Interviewer: The binder covers a strand, adjoining loops and helices on a LytR/AlgR family response regulator transcription factor from Aquirufa. It is a nanobody, and numbering runs sequentially along each chain.

The target is: MTVTIRKEQSCTLVIGDQTICIKDILRIEGEGNYSKFHMQDGSKIISCRTLKYFEPYLLERGFIRPSKSAIVNMNAIQAIDFNIHKSIRLVNQHQVTISRRQIKPLKDLFKAAAQQS

The starting binder is: EVQLVESGGGLVQPGGSLRLSCAASGFTVDDYDMAWFRQAPGKEREGVSGINELFGNTYYADSVKGRFTISSDNAKNTVYLQMNSLRPEDTAVYYCARSDMVMRYFPGESDMDYWGKGTLVTVSS

Predicted structure:
């Protein structure tokens, strides 16, 4: 029996000439035709790709898409307001809006993840 | 109408056990942070325990760890506090509370938007 783990799929992403570890991403902001990566250390990395390009890879690796304009690292979430403000508060206190369509899918996702622990 | 109704309080000897219940209506407990607080005579209300299903977390004040257990029954829409090895200093009115935010930390009193009326627990010989 063989278990194969691909380091590139689980850990890294290449943006231009930079290789980054995805665990260091707090959130990714969609701005027109480009994406801005907000890193744990406060730095920002810009890609000429849209959020749609990164979504398939990241959503399998602990990220969520709460709106058309944002991808968020689940591990960076400090609190969620599903009712009044419909927003996610990250560990750096930044708030990300949750679109109405994503409220129930996100609740379901977190509940399923909690059952695995 | 959001309502929280506590029950299960009473008089118990030191070392004894009680189980408090918080029956909720007007919302589903598994979608919110739920917590127990207590207020002893002459003291400020303090957090005892909290639970949320969204992140799969339970929280306990240091003074009750290992003795108290929080749980929920989604089918009955009820949150429980099992209190074992009770001490005279556990004597207080116990309140059930809800927060409209779901947090990855032990919520404080100011995070709660609805409160029950409380149930008295007296631990005395």
């Amino acid at each position: 029996m063989t278990v194969t783990i691909r380091k590139e799929q689980s850990c890294t992403l290449v943006i231009g000439d930079q290789t980054i570890c995805i665990k260091d991403i707090l959130r990714i902001e969609g701005e027109g035709n480009y994406s801005k990566f907000h890193m744990q250390d406060g730095s920002k990395i810009i890609s000429c790709r849209t959020l749609k390009y990164f979504e398939p890879y990241l959503l399998e690796r602990g990220f969520i898409r709460p709106s058309k304009s944002a991808i968020v690292n689940m591990n960076a979430i400090q609190a969620i307001d599903f009712n009044i403000h419909k927003s996610i508060r990250l560990v750096n206190q930044h708030q990300v809006t949750i679109s109405r369509r994503q409220i129930k899918p996100l609740k379901d996702l977190f509940k399923a993840a909690a059952q695995q622990s | 109408e959001v309502q929280l109704v506590e029950s299960g309080g009473g008089l118990v000897q030191p070392g004894g056990s009680l189980r408090l219940s918080c029956a909720a209506s007007g919302f589903t407990v598994d979608d919110y942070d739920m917590a127990w607080f207590r207020q002893a005579p002459g003291k400020e209300r303090e957090g005892v325990s909290g639970i949320n299903e969204l992140f799969g977390n339970t929280y306990y004040a240091d003074s009750v760890k290992g003795r108290f257990t929080i749980s929920s029954d989604n089918a009955k829409n009820t949150v429980y506090l099992q209190m074992n090895s009770l001490r005279p200093e556990d004597t207080a009115v116990y309140y059930c509370a809800r927060s409209d935010m779901v947090m990855r930390y032990f919520p404080g009193e100011s995070d709660m938007d609805y409160w029950g009326k409380g149930t008295l627990v007296t631990v005395s010989s």

How do they meet?

Designer: CDR1 faces target lysines, CDR2 covers a hydrophobic patch, and CDR3 follows the strand. All structures and binding effects here are computed, not measured. Each round is compared with the best design so far, the reference.

Interviewer: Binder R104 hydrogen-bonds to the backbone of target M74 and pairs backbones with Q78. Is R104Y worth pursuing?

Designer: No, predicted binding is far worse. No reliable pose emerges, though tyrosine probably cannot reproduce arginine's reach to M74.

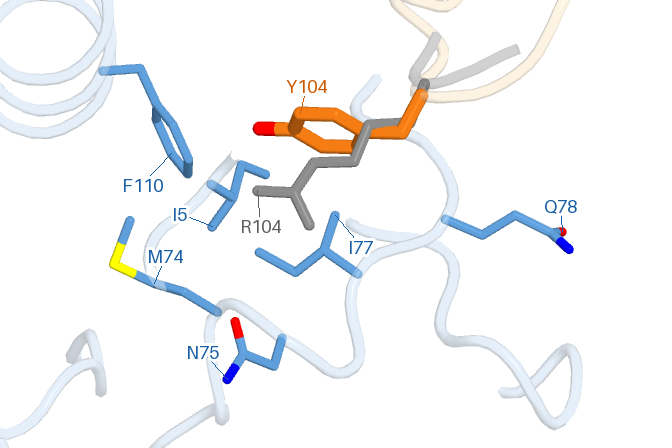
R104Y, with the old side chain gray, the new orange, and target residues including M74 and Q78 blue. The close-ups each come from a single predicted structure, whose polar contacts are dashed; the text goes by what most predictions agree on, which may be fewer bonds.

Interviewer: Binder L54 rests against target F82 and F110. Does L54I improve binding?

Designer: Yes, the predicted gain is large, making this the reference. I54 keeps those contacts and adds target K111, while binder D100 gains target I84. Branching nearer the backbone may fit this patch better.

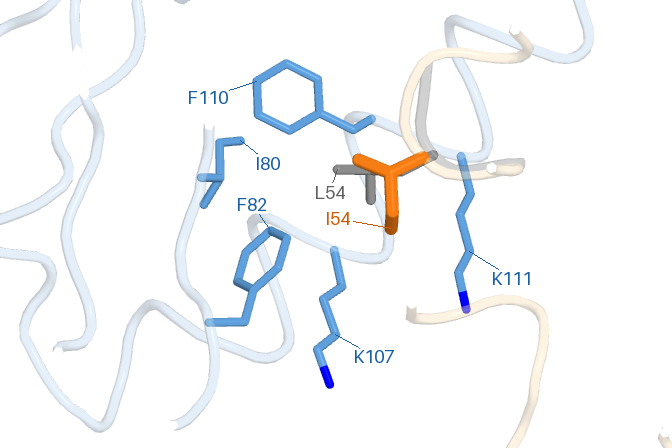
L54I beside target F82, F110 and K111.

Interviewer: Binder G56 grazes target A114. Does G56R leave binding intact?

Designer: No, it severely impairs modelled binding. Arginine presses against A114, and binder D100 sits near the like-charged target D81. The loop may need glycine's small size or flexibility.

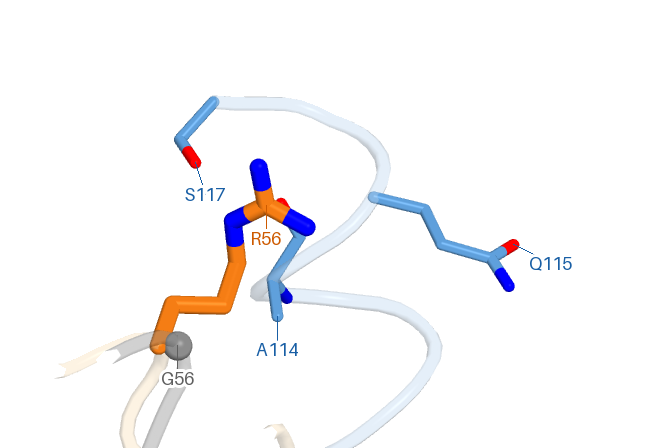
G56R near target A114, Q115 and S117.

Interviewer: Binder D31 lies against target K107 and forms salt bridges with it and K111. Is D31N worth pursuing?

Designer: No, it is predicted to bind worse. Asparagine still touches K107 and hydrogen-bonds to K111, but the salt bridges vanish, suggesting that the charge matters.

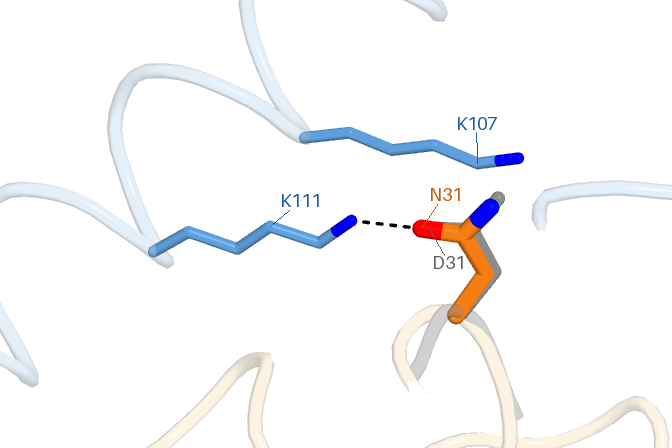
D31N with target K107 and K111.

Interviewer: Binder F55 nestles against target I77, I80 and F110. Does F55V improve binding?

Designer: No, computed binding is much worse. The binder's placement is uncertain, but valine may be too short to fill this hydrophobic space.

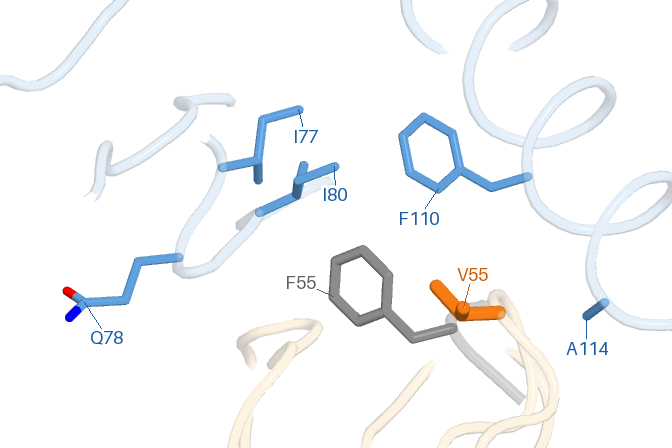
F55V among target I77, I80 and F110.

Interviewer: Binder D31 pairs with those lysines, while Y105 contacts target Q78 and hydrogen-bonds to R89. Does D31I/Y105K leave binding intact?

Designer: No, predicted binding falls sharply, with no dependable pose. Lost salt bridges plausibly contribute, but neither swap is tested alone.

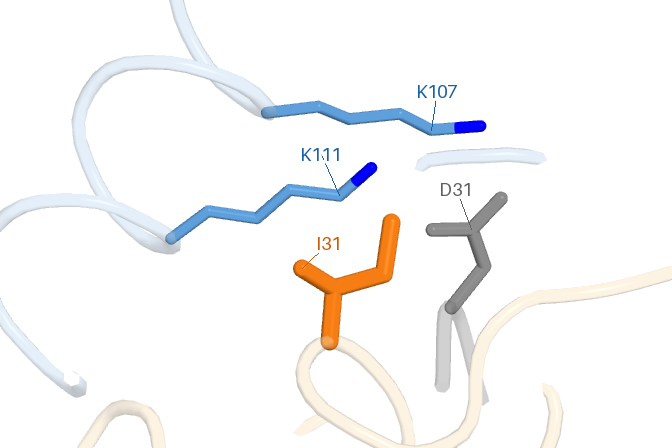
The D31I swap beside target K107 and K111.

Interviewer: Binder D30 forms a salt bridge with target K111. Is D30W worth pursuing?

Designer: No, expected binding is weaker. Tryptophan only brushes target K111 and Q115, apparently too little to replace the charge pair.

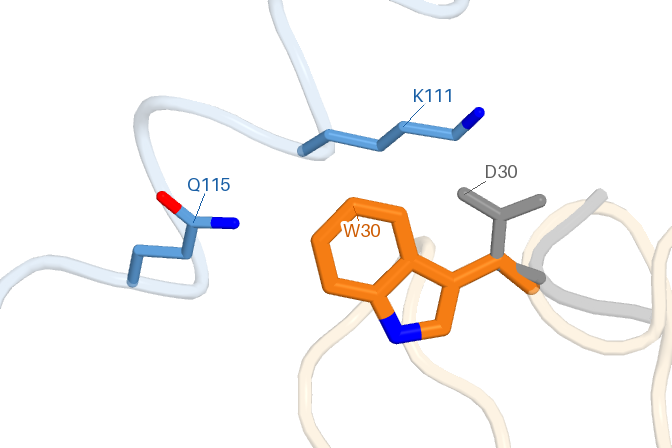
D30W near target K111 and Q115.

Interviewer: Binder Y32 touches and hydrogen-bonds to target N83, and F55 occupies the hydrophobic patch. Does Y32D/F55W improve binding?

Designer: No, the prediction is far worse. D32 scarcely reaches N83, while W55 retains target I77, I80 and F110. Binder V102 gains target F82, and binder D31 loses its packing against K107. Either the weakened N83 contact or tryptophan's bulk could be responsible.

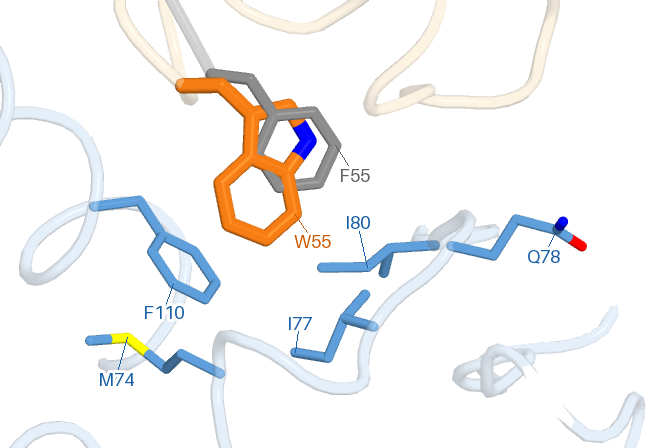
The F55W swap among target I77, I80 and F110.

Interviewer: Binder I54 contacts target F82, F110 and K111. Does I54V leave binding intact?

Designer: No, it impairs predicted binding. Valine keeps the phenylalanines but loses K111, probably because it is a carbon smaller. Binder D100 also lies near target D81.

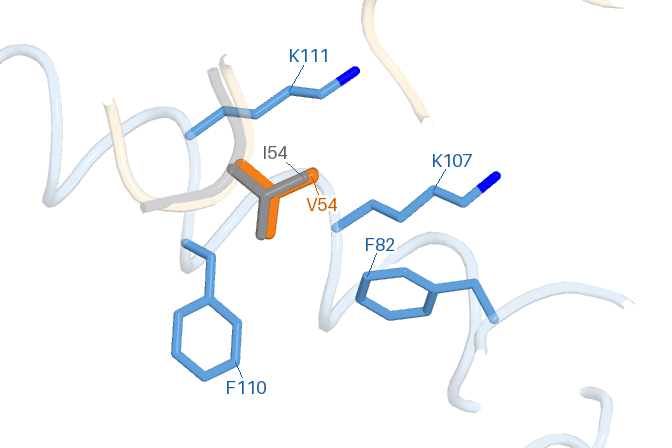
I54V beside target F82, F110 and K111.

Interviewer: Back at binder G56, with its light touch on target A114, is G56F worth pursuing?

Designer: No, modelled binding is far worse. The ring lies against A114, but accommodating it may strain the loop.

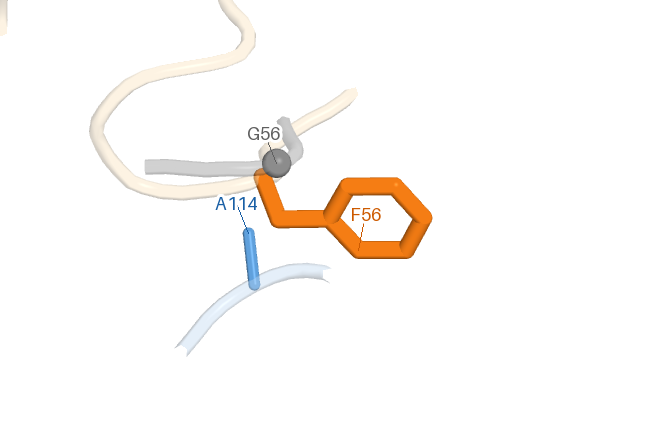
G56F next to target A114.

Interviewer: Binder I54 meets target F82, F110 and K111, while M103 skims Q78 and A79. Does I54L/M103P improve binding?

Designer: No, computed binding drops steeply, leaving no trustworthy pose. Leucine undoes the earlier gain, and proline may distort the backbone along the target strand, though its share is unknown.

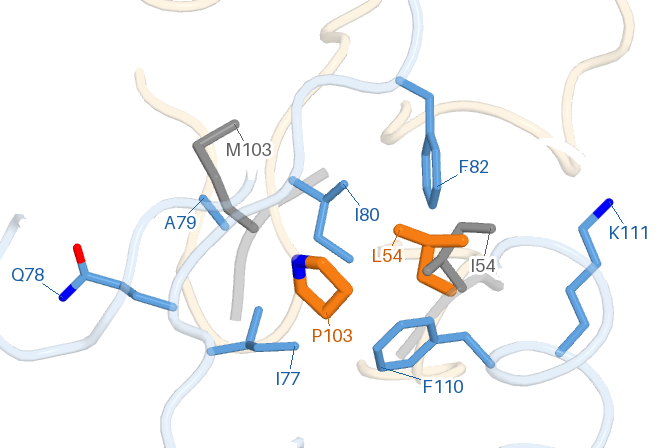
I54L/M103P laid onto the reference pose, with target Q78, A79, F82 and F110.

Interviewer: Does G56L, replacing the binder glycine that grazes target A114, leave binding intact?

Designer: No, the predicted loss is large. Leucine contacts A114, and binder D100 again sits near target D81. Charged, aromatic and aliphatic replacements all fare badly, pointing to size or backbone geometry.

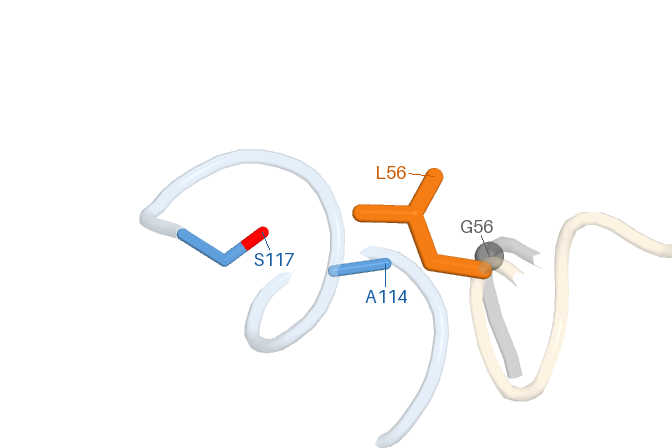
G56L near target A114 and S117.

Interviewer: Binder V102 pairs backbones with target I80, and in the reference R104 bonds to the backbones of M74, I77 and Q78. Is V102Y/R104W worth pursuing?

Designer: No, it is expected to bind far worse, and its placement is unresolved. Losing arginine may suffice, as R104Y suggests, but these swaps cannot be separated.

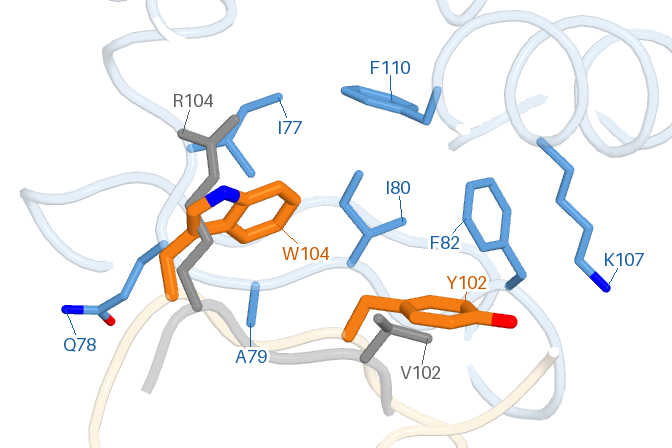
V102Y/R104W with target I77, Q78, I80 and F82.

Interviewer: Binder F55 sits against target I77, I80 and F110. Does F55I improve binding?

Designer: No, predicted binding is much weaker, with no settled pose. Together with valine, this suggests that hydrophobicity is insufficient without the ring's size or shape.

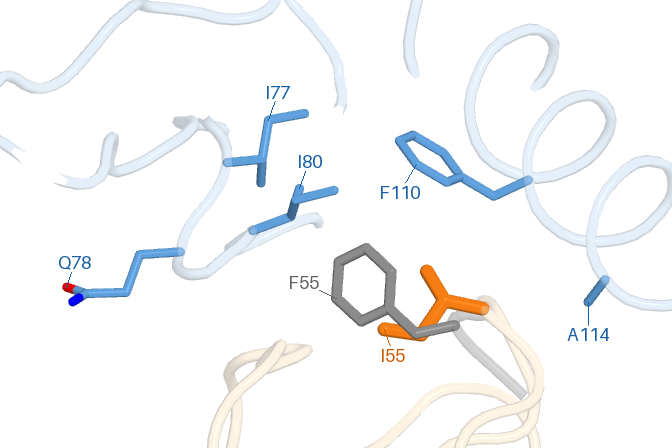
F55I among target I77, I80 and F110.

Interviewer: Binder D33 has no steady partner on the target, and D100 leans on target I84. Does D33E/D100N leave binding intact?

Designer: Yes, and predicted binding improves, so both swaps enter the reference. E33 still lacks a consistent contact. N100 keeps I84, hydrogen-bonds to target D81 and makes a backbone hydrogen bond with N83, while binder V102 gains packing against I80. Removing a negative charge near D81 plausibly helps, although neither swap is isolated.

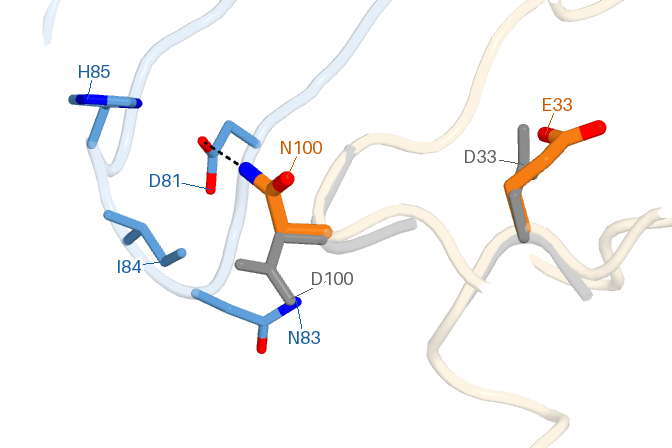
D33E/D100N with target D81, N83 and I84.

Interviewer: Binder M103 only skims target Q78 and A79. Is M103F worth pursuing?

Designer: Yes, it is predicted to bind better and becomes the reference. F103 settles against A79, and binder M101 gains packing against target I80. The rigid ring may cover the strand better than flexible methionine.

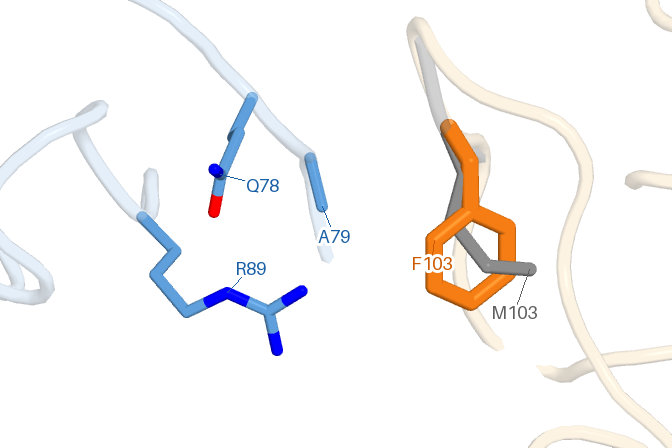
M103F beside target Q78, A79 and R89.

Interviewer: Which design is best overall?

Designer: The one carrying D33E/L54I/D100N/M103F, with a confidently modelled interface and far better predicted binding than the start.

Its sequence is: EVQLVESGGGLVQPGGSLRLSCAASGFTVDDYEMAWFRQAPGKEREGVSGINEIFGNTYYADSVKGRFTISSDNAKNTVYLQMNSLRPEDTAVYYCARSNMVFRYFPGESDMDYWGKGTLVTVSS

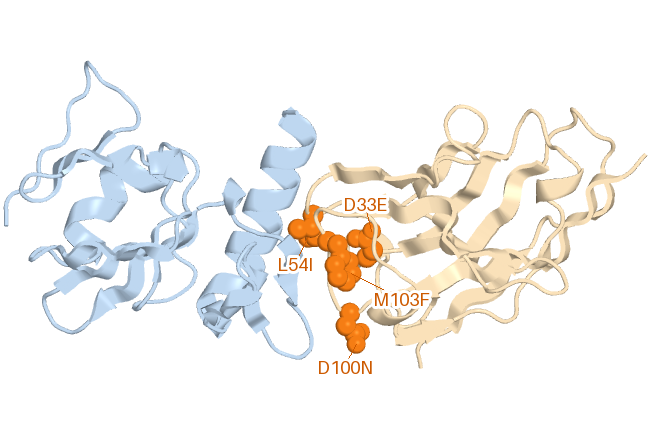
The whole final complex, with the target pale blue, the binder pale orange and changed side chains as orange spheres.

Interviewer: What does this target want from a binder?

Designer: The predictions favor acidic side chains at binder positions 30 and 31, facing target K107 and K111, with Y32 retained against N83. On the hydrophobic patch, they favor isoleucine at 54 and phenylalanine at 55, followed by glycine at 56.

Along the target strand, they favor phenylalanine at 103 and arginine at 104, with binder V102 and R104 pairing backbones with target I80 and Q78. Binder M101 covers target A79 through D81, and Y105 reaches target R89. Neutral asparagine appears to suit position 100, though it arrives alongside E33 and its hydrogen bond to D81 is absent from the final model.

They argue against removing the charges at 30 and 31, shrinking 54 or 55, adding bulk at 56, or trading R104 for an aromatic residue.